# Shaping an antibody interface against YhfU

The target is the uncharacterized protein YhfU from Escherichia coli O6:H1.

Target sequence: MKKIGVAGLQREQIKKTIEATAPGCFEVFIHNDMEAAMKVKSGQLDYYIGACNTGAGAALSIAIAVIGYNKSCTIAKPGIKAKDEHIAKMIAEGKVAFGLSVEHVEHAIPMLINHLK

Starting antibody Fv, numbered sequentially along each chain: VH: EVQLVQSGAEVKKPGASVKVSCKASGYTFDYDSTHWVRQAPGQGLEWIGGIIPGAGLAFYRRKFQGRVTMTADTSTSTVYMELSSLRSEDTAVYYCARTNYKISGTLAYWGQGTLVTVSS VL: DVQVTQSPSSLSASVGDRVTITCRSSQSLLYRRGKDDLSWYLHKPGKAPQLLIYEVSNRLSGVPDRFSGSGSGTDFTLTISSLQPEDFATYYCQQQDGLIRTFGQGTKVEIK

Computed backbone of the complex, before any changes:
């Protein structure tokens, strides 16, 4: 069972959305940004999901600093919804840290989770 | 090209504090971090700590915890390092360095160095 | 904190020699079988340090191909295949563990 660390804004809602989208598929943990990023780095978590106002704010900055730019991406920006083909491409490239604008949680998280399960 | 320009040399007495600035030009991006590295006479490079301005997060080597503070002014692209309770062994050249997040977490850009001398 | 030890502390060599410097970390730096966060720097007196190699083996743009890096886990190597006059300097490895960076103590490469 894959493990997801969730941090940032609306992290409780993101956890609920993951559990509703893919019941029994993931173990979901609420962490602060640094704890989640470090656990992904060490292999204790498989994925990191962080929401903020821009999708490129504090959460993604920490993920990039700890995990690396080549393992991190933004899946949804202010005014720009996630695209299924973009998420598929990011996962194929080995991304494990996903930032998004908090306004897109209800749309983007189900899309992301369907690709990760 | 990113250029890092540091403030000038400082002479301090034991017990004082010093604040060194590091101004970036050419490029500022929220993902990069700025780090401070020093070299005391006859010694190797010693990492002190860094700051991720986009995250509002400063982090320090345990040895310096409690004596060092790093801050950023994003409006001027300037990072500061303040070291307090100075001792003679803090005499060193202090470098700021910045990551290029697209390459890795390595210290790709370096300032010219600031000599801090602590003497009685 | 992770400890990083370089070997040797200094060496004497001639132009054209092959030089090997090793770096050992007190714990594995691997990210889930990904690339290690191990880099190499060159430092000459009166100048700022220069990044040479990142992620074990990637040369920074403009770094001559006589410089190569290798290794994994806890053991890493910088090799200069044919030493040039401008290569006499002190070399440092640096590992990154999360946000914390640790430099090795340095290896001074001197003219024989």
């Amino acid at each position: 069972m894959k493990k997801i660390g969730v941090a940032g804004l609306q992290r409780e809602q993101i956890k609920k959305t993951i559990e509703a989208t893919a019941p029994g598929c993931f173990e979901v943990f609420i962490h602060n940004d640094m704890e989640a990023a470090m656990k992904v780095k060490s292999g204790q978590l498989d994925y990191y999901i962080g929401a903020c106002n821009t999708g490129a704010g504090a959460a993604l900055s920490i993920a990039i600093a700890v995990i690396g730019y080549n393992k991190s991406c933004t899946i949804a920006k202010p005014g720009i919804k996630a695209k299924d083909e973009h998420i598929a491409k990011m996962i194929a490239e080995g991304k494990v840290a996903f930032g998004l604008s908090v306004e897109h949680v209800e749309h983007a998280i189900p899309m992301l989770i369907n690709h990760l399960k | 090209e990113v250029q890092l320009v540091q403030s000038g040399a400082e002479v301090k007495k034991p017990g004082a504090s010093v604040k060194v600035s590091c101004k970036a030009s050419g490029y500022t991006f929220d993902y990069d971090s700025t780090h401070w590295v020093r070299q005391a006479p006859g010694q190797g490079l010693e990492w002190i700590g860094g700051i991720i301005p986009g995250a509002g997060l400063a982090f320090y080597r345990r040895k310096f915890q409690g004596r060092v503070t790093m801050t950023a002014d994003t409006s001027t692209s300037t990072v500061y390092m303040e070291l307090s309770s100075l001792r003679s062994e803090d005499t060193a050249v202090y470098y700021c360095a910045r990551t290029n997040y697209k390459i890795s977490g390595t210290l790709a850009y370096w300032g010219q160095g600031t000599l801090v001398t602590v003497s009685s | 904190d992770v400890q990083v030890t370089q070997s040797p502390s200094s060496l004497s060599a001639s132009v054209g020699d092959r030089v090997t410097i090793t770096c050992r970390s007190s714990q594995s730096l691997l990210y889930r079988r990904g690339k290690d966060d191990l880099s190499w720097y060159l430092h000459k007196p009166g100048k700022a340090p220069q990044l040479l190699i990142y992620e074990v083996s990637n040369r920074l743009s403009g770094v001559p191909d006589r410089f190569s890096g290798s290794g994994s886990g806890t053991d890493f190597t910088l090799t200069i295949s044919s030493l040039q006059p401008e290569d006499f300097a002190t070399y440092y490895c640096q590992q990154q563990d999360g946000l914390i960076r640790t430099f090795g103590q340095g290896t001074k490469v001197e003219i024989k």

Every structure and outcome here is computed rather than measured, with effects judged by comparing predicted interfaces.

## The target helix and Lys41

Step 1. What does the heavy-chain substitution H:Tyr101→Leu do?

Prediction: It is computed to be neutral, so the starting design stays. In CDR-H3, leucine rests against the target's Ile64 and Tyr69 just as tyrosine does, suggesting that the ring is dispensable.

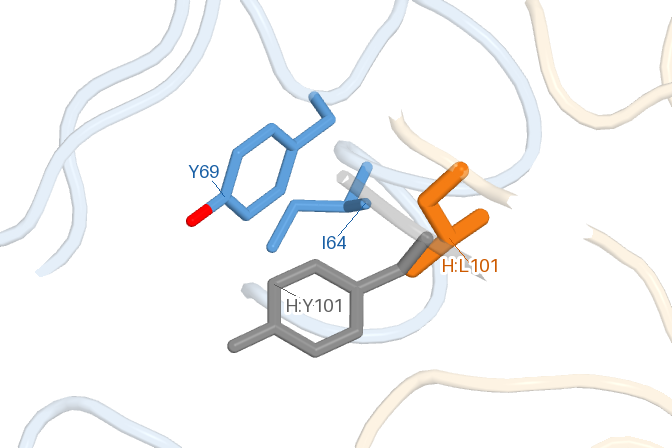
H:Tyr101→Leu, with the old side chain gray, the new one orange, and target Ile64 and Tyr69 blue. These views use one predicted model apiece and draw its polar contacts as dashes; the discussion ignores those that don't recur across predictions.

Step 2. How does the light-chain substitution L:Tyr31→Asp fare?

Prediction: It is predicted to be tolerated, without gain, and is not kept. This CDR-L1 position still touches target Lys41 and adds a salt bridge to it. The cost of stripping water from both charges may offset their attraction.

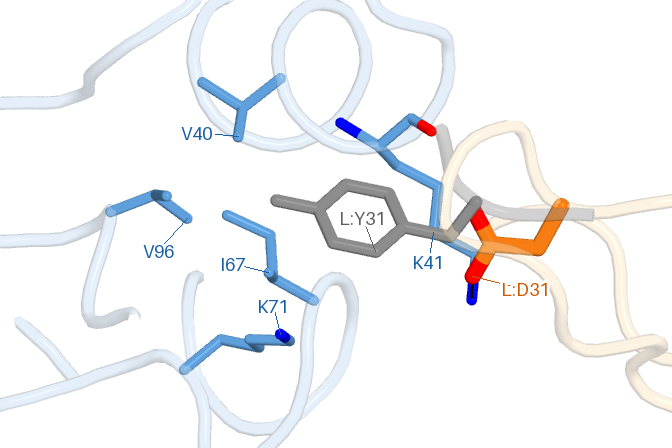
L:Tyr31→Asp with target Val40, Lys41 and Ile67.

Step 3. What follows from H:Tyr31→Val/H:Gly54→Leu?

Prediction: The pair is predicted to be severely damaging and is dropped. Beforehand, H:Tyr31 in CDR-H1 covers target Ala56 and the helix residues Leu60, Ser61 and Ile64, while H:Gly54 in CDR-H2 only grazes the surface. The variant cannot be placed reliably, so lost aromatic packing and crowding by leucine are both possible causes.

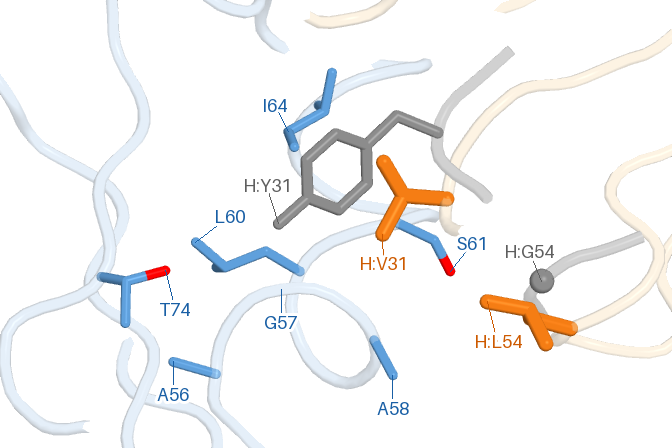
H:Tyr31→Val/H:Gly54→Leu with target Ala56, Gly57, Ser61 and Ile64.

Step 4. What about H:Tyr101→Leu/L:Asp37→Asn?

Prediction: This combination is computed to be neutral and is set aside. Leucine again preserves the packing, while asparagine gives up the salt bridge to target Lys41. New hydrogen bonds, from the L:Leu30 backbone to Lys41 and from L:Tyr31 to the target's Ile67 backbone, may compensate.

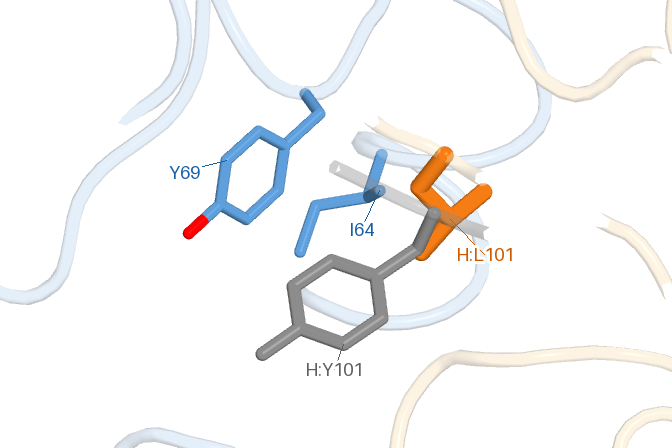
H:Tyr101→Leu with target Ile64 and Tyr69.

Step 5. How does H:Tyr31→Leu/H:Ile52→Ser compare?

Prediction: It is computed to be strongly unfavorable, and the starting design stands. H:Ile52 originally brushes target Ser61 and Ala65, but no dependable complex emerges for the variant. Both setbacks so far remove the H:Tyr31 ring, which implicates it without isolating it.

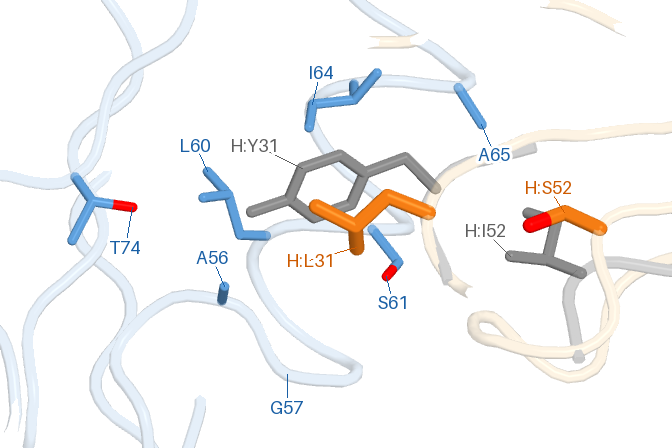
H:Tyr31→Leu/H:Ile52→Ser with target Leu60, Ser61, Ile64 and Ala65.

## Around Ala65 and Tyr69

Step 6. What happens with H:Gly105→Asn?

Prediction: It is predicted to be highly advantageous and gives the best design so far. Glycine at this CDR-H3 position has no lasting target contact. Asparagine lies against Ala65 and hydrogen-bonds to the backbone of Ile64 and Ala65. Carbonyls near a helix's end often lack partners, and a short amide probably suits them.

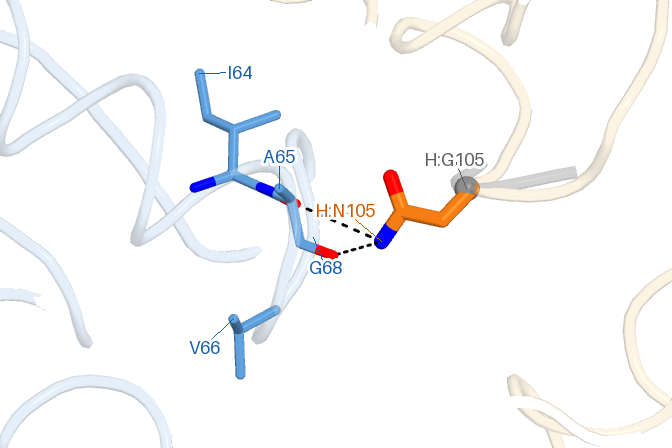
H:Gly105→Asn with target Ile64, Ala65, Val66 and Gly68.

Step 7. What is the effect of H:Phe29→Asn/H:Tyr101→Val?

Prediction: The pair is computed to be favorable and is carried forward. Valine retains the contacts with target Ile64 and Tyr69. H:Asn29 skims Tyr69, where phenylalanine had no stable contact, and H:Tyr31 now reaches Tyr69 too. Smaller neighbors may let that ring settle, but neither substitution can be credited alone.

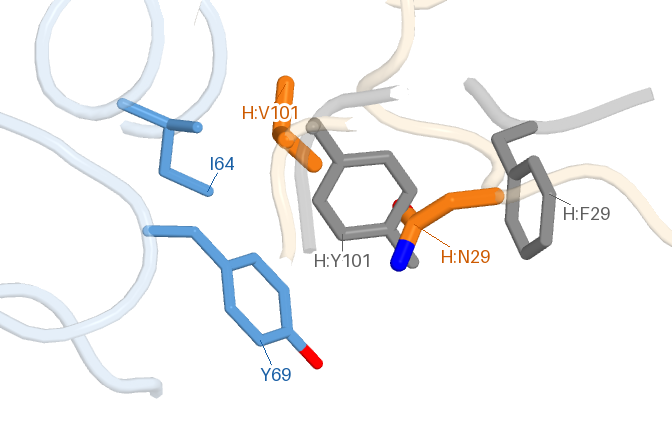
H:Phe29→Asn/H:Tyr101→Val with target Ile64 and Tyr69.

Step 8. Where does L:Tyr31→Gln/L:Gly98→Ile lead?

Prediction: It is predicted to be tolerated, leaving the best design so far unchanged. Glutamine still meets target Lys41. In CDR-L3, isoleucine replaces glycine's glancing contacts with packing against target Met38 and Val66, yet the added hydrophobic contact brings no net gain.

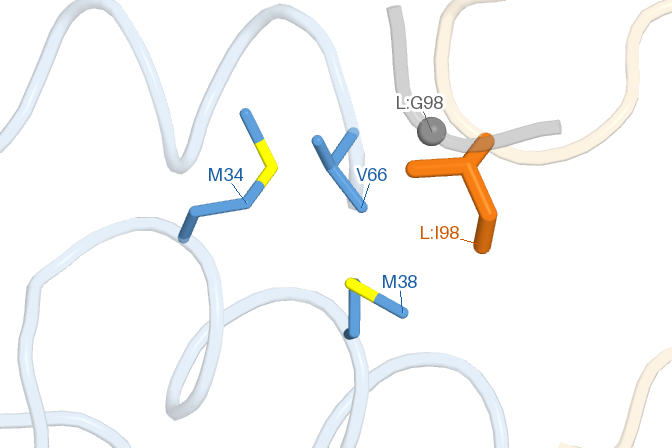
L:Gly98→Ile with target Met34, Met38 and Val66.

## Around Gly57 and Ser61

Step 9. What does H:Asp30→Ile/H:Gly54→Leu do?

Prediction: Together they are predicted to be advantageous, and both are kept. Leucine settles onto target Gly57 and Ser61, which glycine hardly reaches. Neither residue at H:30 holds a target contact, so the new packing is the visible explanation, though removing a charge could matter. The result also points toward loss of H:Tyr31 as the trouble in step 3.

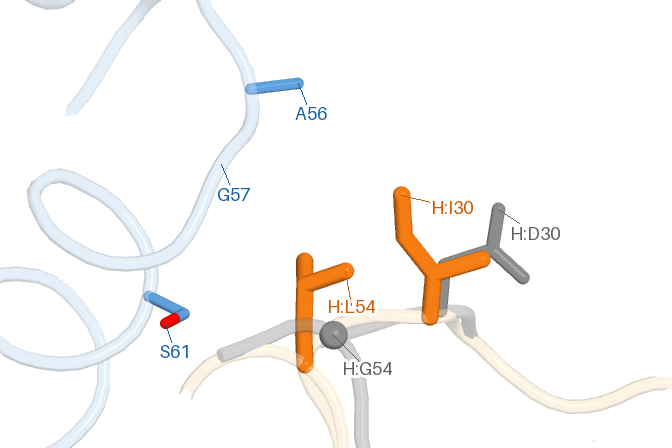
H:Asp30→Ile/H:Gly54→Leu with target Ala56, Gly57 and Ser61.

Step 10. How does H:Leu54→Ala/L:Tyr31→Asp fare?

Prediction: The change is computed to be neutral and is not adopted. Alanine loses most of leucine's contact, while aspartate again pairs with target Lys41. Either these effects balance, or leucine's packing matters less than step 9 suggests.

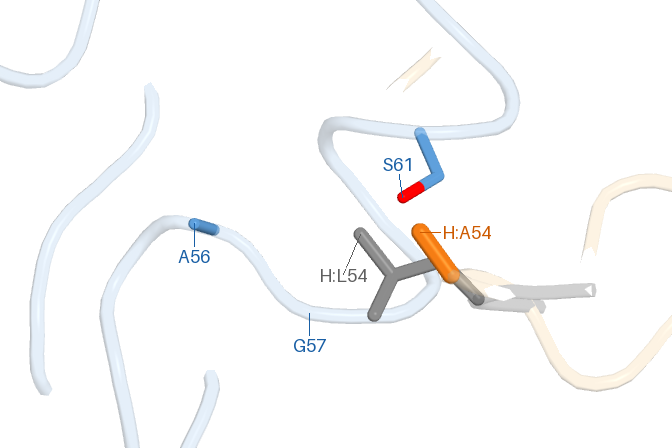
H:Leu54→Ala with target Ala56, Gly57 and Ser61.

## The CDR3 loops at the helix end

Step 11. What comes of L:Asp36→Asn/L:Gln96→Lys?

Prediction: The pair is predicted to be tolerated, but is not retained. Lysine takes over glutamine's hydrogen bond to the target's Ala65 backbone, so either donor seems to serve. Position L:36 has no persistent target contact before or after.

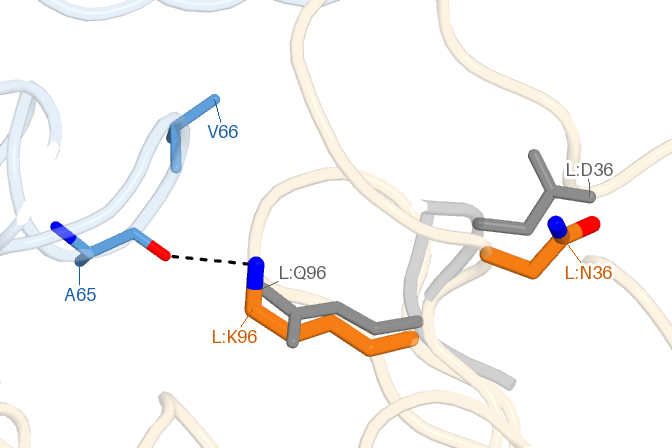
L:Asp36→Asn/L:Gln96→Lys with target Ala65 and Val66.

Step 12. What about H:Lys102→Val?

Prediction: It is computed to be neutral, and lysine stays. Both residues lean on target Tyr69 and hydrogen-bond to Asn70 through their own backbone. Neither interaction requires a positive charge.

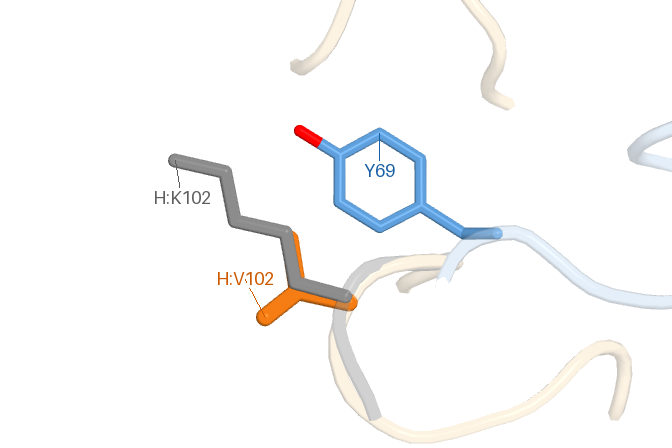
H:Lys102→Val with target Tyr69.

Step 13. What happens with H:Asn29→Val/H:Asn105→Tyr?

Prediction: This pair is predicted to be very damaging and is discarded. Tyrosine still touches target Ala65 but loses asparagine's hydrogen bonds to the helix backbone, and the bond from L:Gln96 to Ala65 disappears too. Valine gives up only a faint contact with Tyr69. Read alongside step 6, the missing hydrogen bonds are the likelier cause.

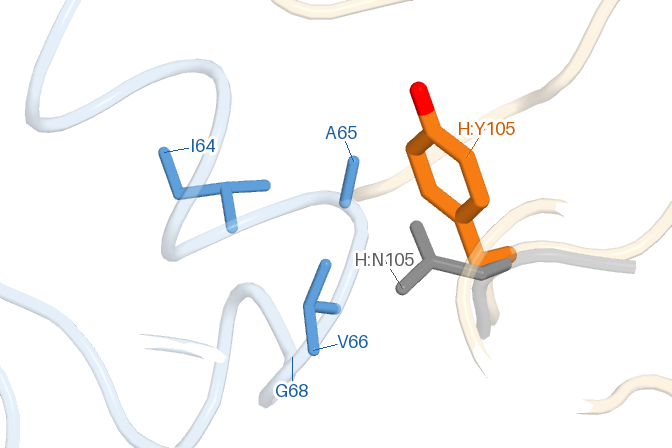
H:Asn105→Tyr with target Ile64, Ala65, Val66 and Gly68.

## The CDR1 loops

Step 14. How does H:Tyr31→Phe/L:Arg32→Lys compare?

Prediction: It is predicted to be tolerated, and the best design so far stands. Phenylalanine keeps a ring against target Ser61, Ile64 and Tyr69 but loses the hydrogen bond to the Ala56 backbone. Lysine stays against target Gly43 without arginine's hydrogen bond. At H:31, the ring appears to matter more than the hydroxyl.

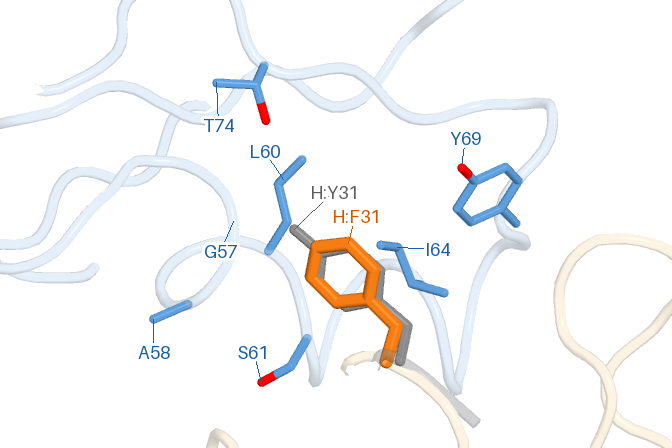
H:Tyr31→Phe with target Gly57, Ser61, Ile64 and Tyr69.

Step 15. What follows from H:Asn29→Phe/H:Ile30→Glu?

Prediction: The result is computed to be neutral, and neither is kept. Phenylalanine makes fuller contact with target Tyr69, while glutamate, like isoleucine, finds no steady partner. Contacts around CDR-L1 also shift. Restoring a ring and an acid without penalty hints that the gains in steps 7 and 9 owe more to H:Val101 and H:Leu54.

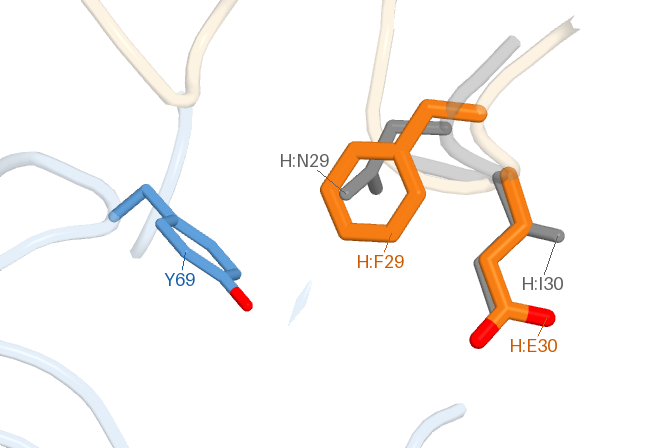
H:Asn29→Phe/H:Ile30→Glu with target Tyr69.

Step 16. What does L:Arg33→Phe/L:Asp36→Asn do?

Prediction: It is computed to be slightly favorable, and both are kept. Position L:33 trades a salt bridge with target Asp46 for packing against Lys71 and Val96. Neighboring L:Arg32 gains hydrogen bonds to the target backbone at Val40, Leu45 and Asp46, while L:Asn36 has no steady contact. A ring may suit lysine's hydrocarbon stem better than another positive charge does, though phenylalanine is never tested alone.

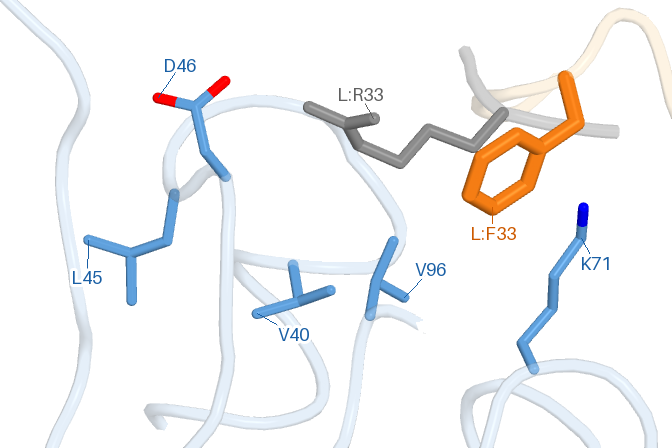
L:Arg33→Phe with target Asp46, Lys71 and Val96.

## The whole interface

The overall best design carries H:Phe29→Asn/H:Asp30→Ile/H:Gly54→Leu/H:Tyr101→Val/H:Gly105→Asn and L:Arg33→Phe/L:Asp36→Asn. Relative to the start, this set is computed to be strongly favorable, and its interface is modelled with confidence.

Final sequence: VH: EVQLVQSGAEVKKPGASVKVSCKASGYTNIYDSTHWVRQAPGQGLEWIGGIIPLAGLAFYRRKFQGRVTMTADTSTSTVYMELSSLRSEDTAVYYCARTNVKISNTLAYWGQGTLVTVSS VL: DVQVTQSPSSLSASVGDRVTITCRSSQSLLYRFGKNDLSWYLHKPGKAPQLLIYEVSNRLSGVPDRFSGSGSGTDFTLTISSLQPEDFATYYCQQQDGLIRTFGQGTKVEIK

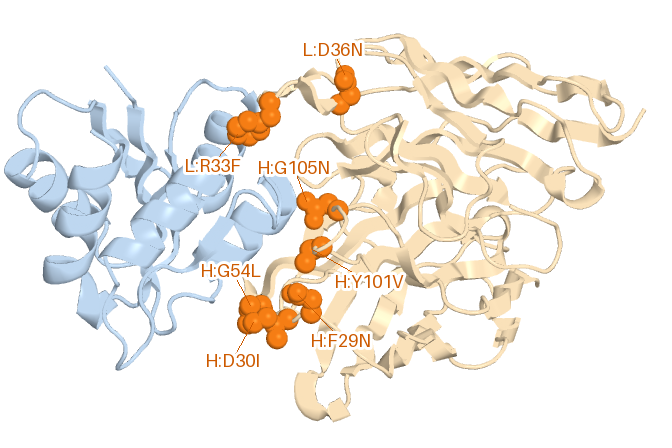
The final complex, with the target pale blue, the binder pale orange and the substituted side chains as orange spheres.

## What YhfU wants from a binder

The predictions favor a binder that covers the target helix from Ala58 to Val66 and hydrogen-bonds to its end. The clearest preference is asparagine at H:105, accompanied by a donor such as glutamine or lysine at L:96. An aromatic ring at H:31 appears important over Ser61 and Ile64, whereas a smaller hydrophobic residue suffices at H:101. Nonpolar H:Ile52, H:Leu54, H:Ala55, H:Leu57 and L:Leu99 complete the packing.

Beside the helix, the models accept varied partners for target Lys41 and mildly favor the arrangement with L:Phe33 over Lys71 and Val96 and L:Arg32 bonded to the target backbone. Variants that add a salt bridge to Lys41 show no net gain.

The predictions argue against replacing the H:31 ring with an aliphatic side chain, or the H:105 amide with a bulky ring, although both warnings come from paired substitutions.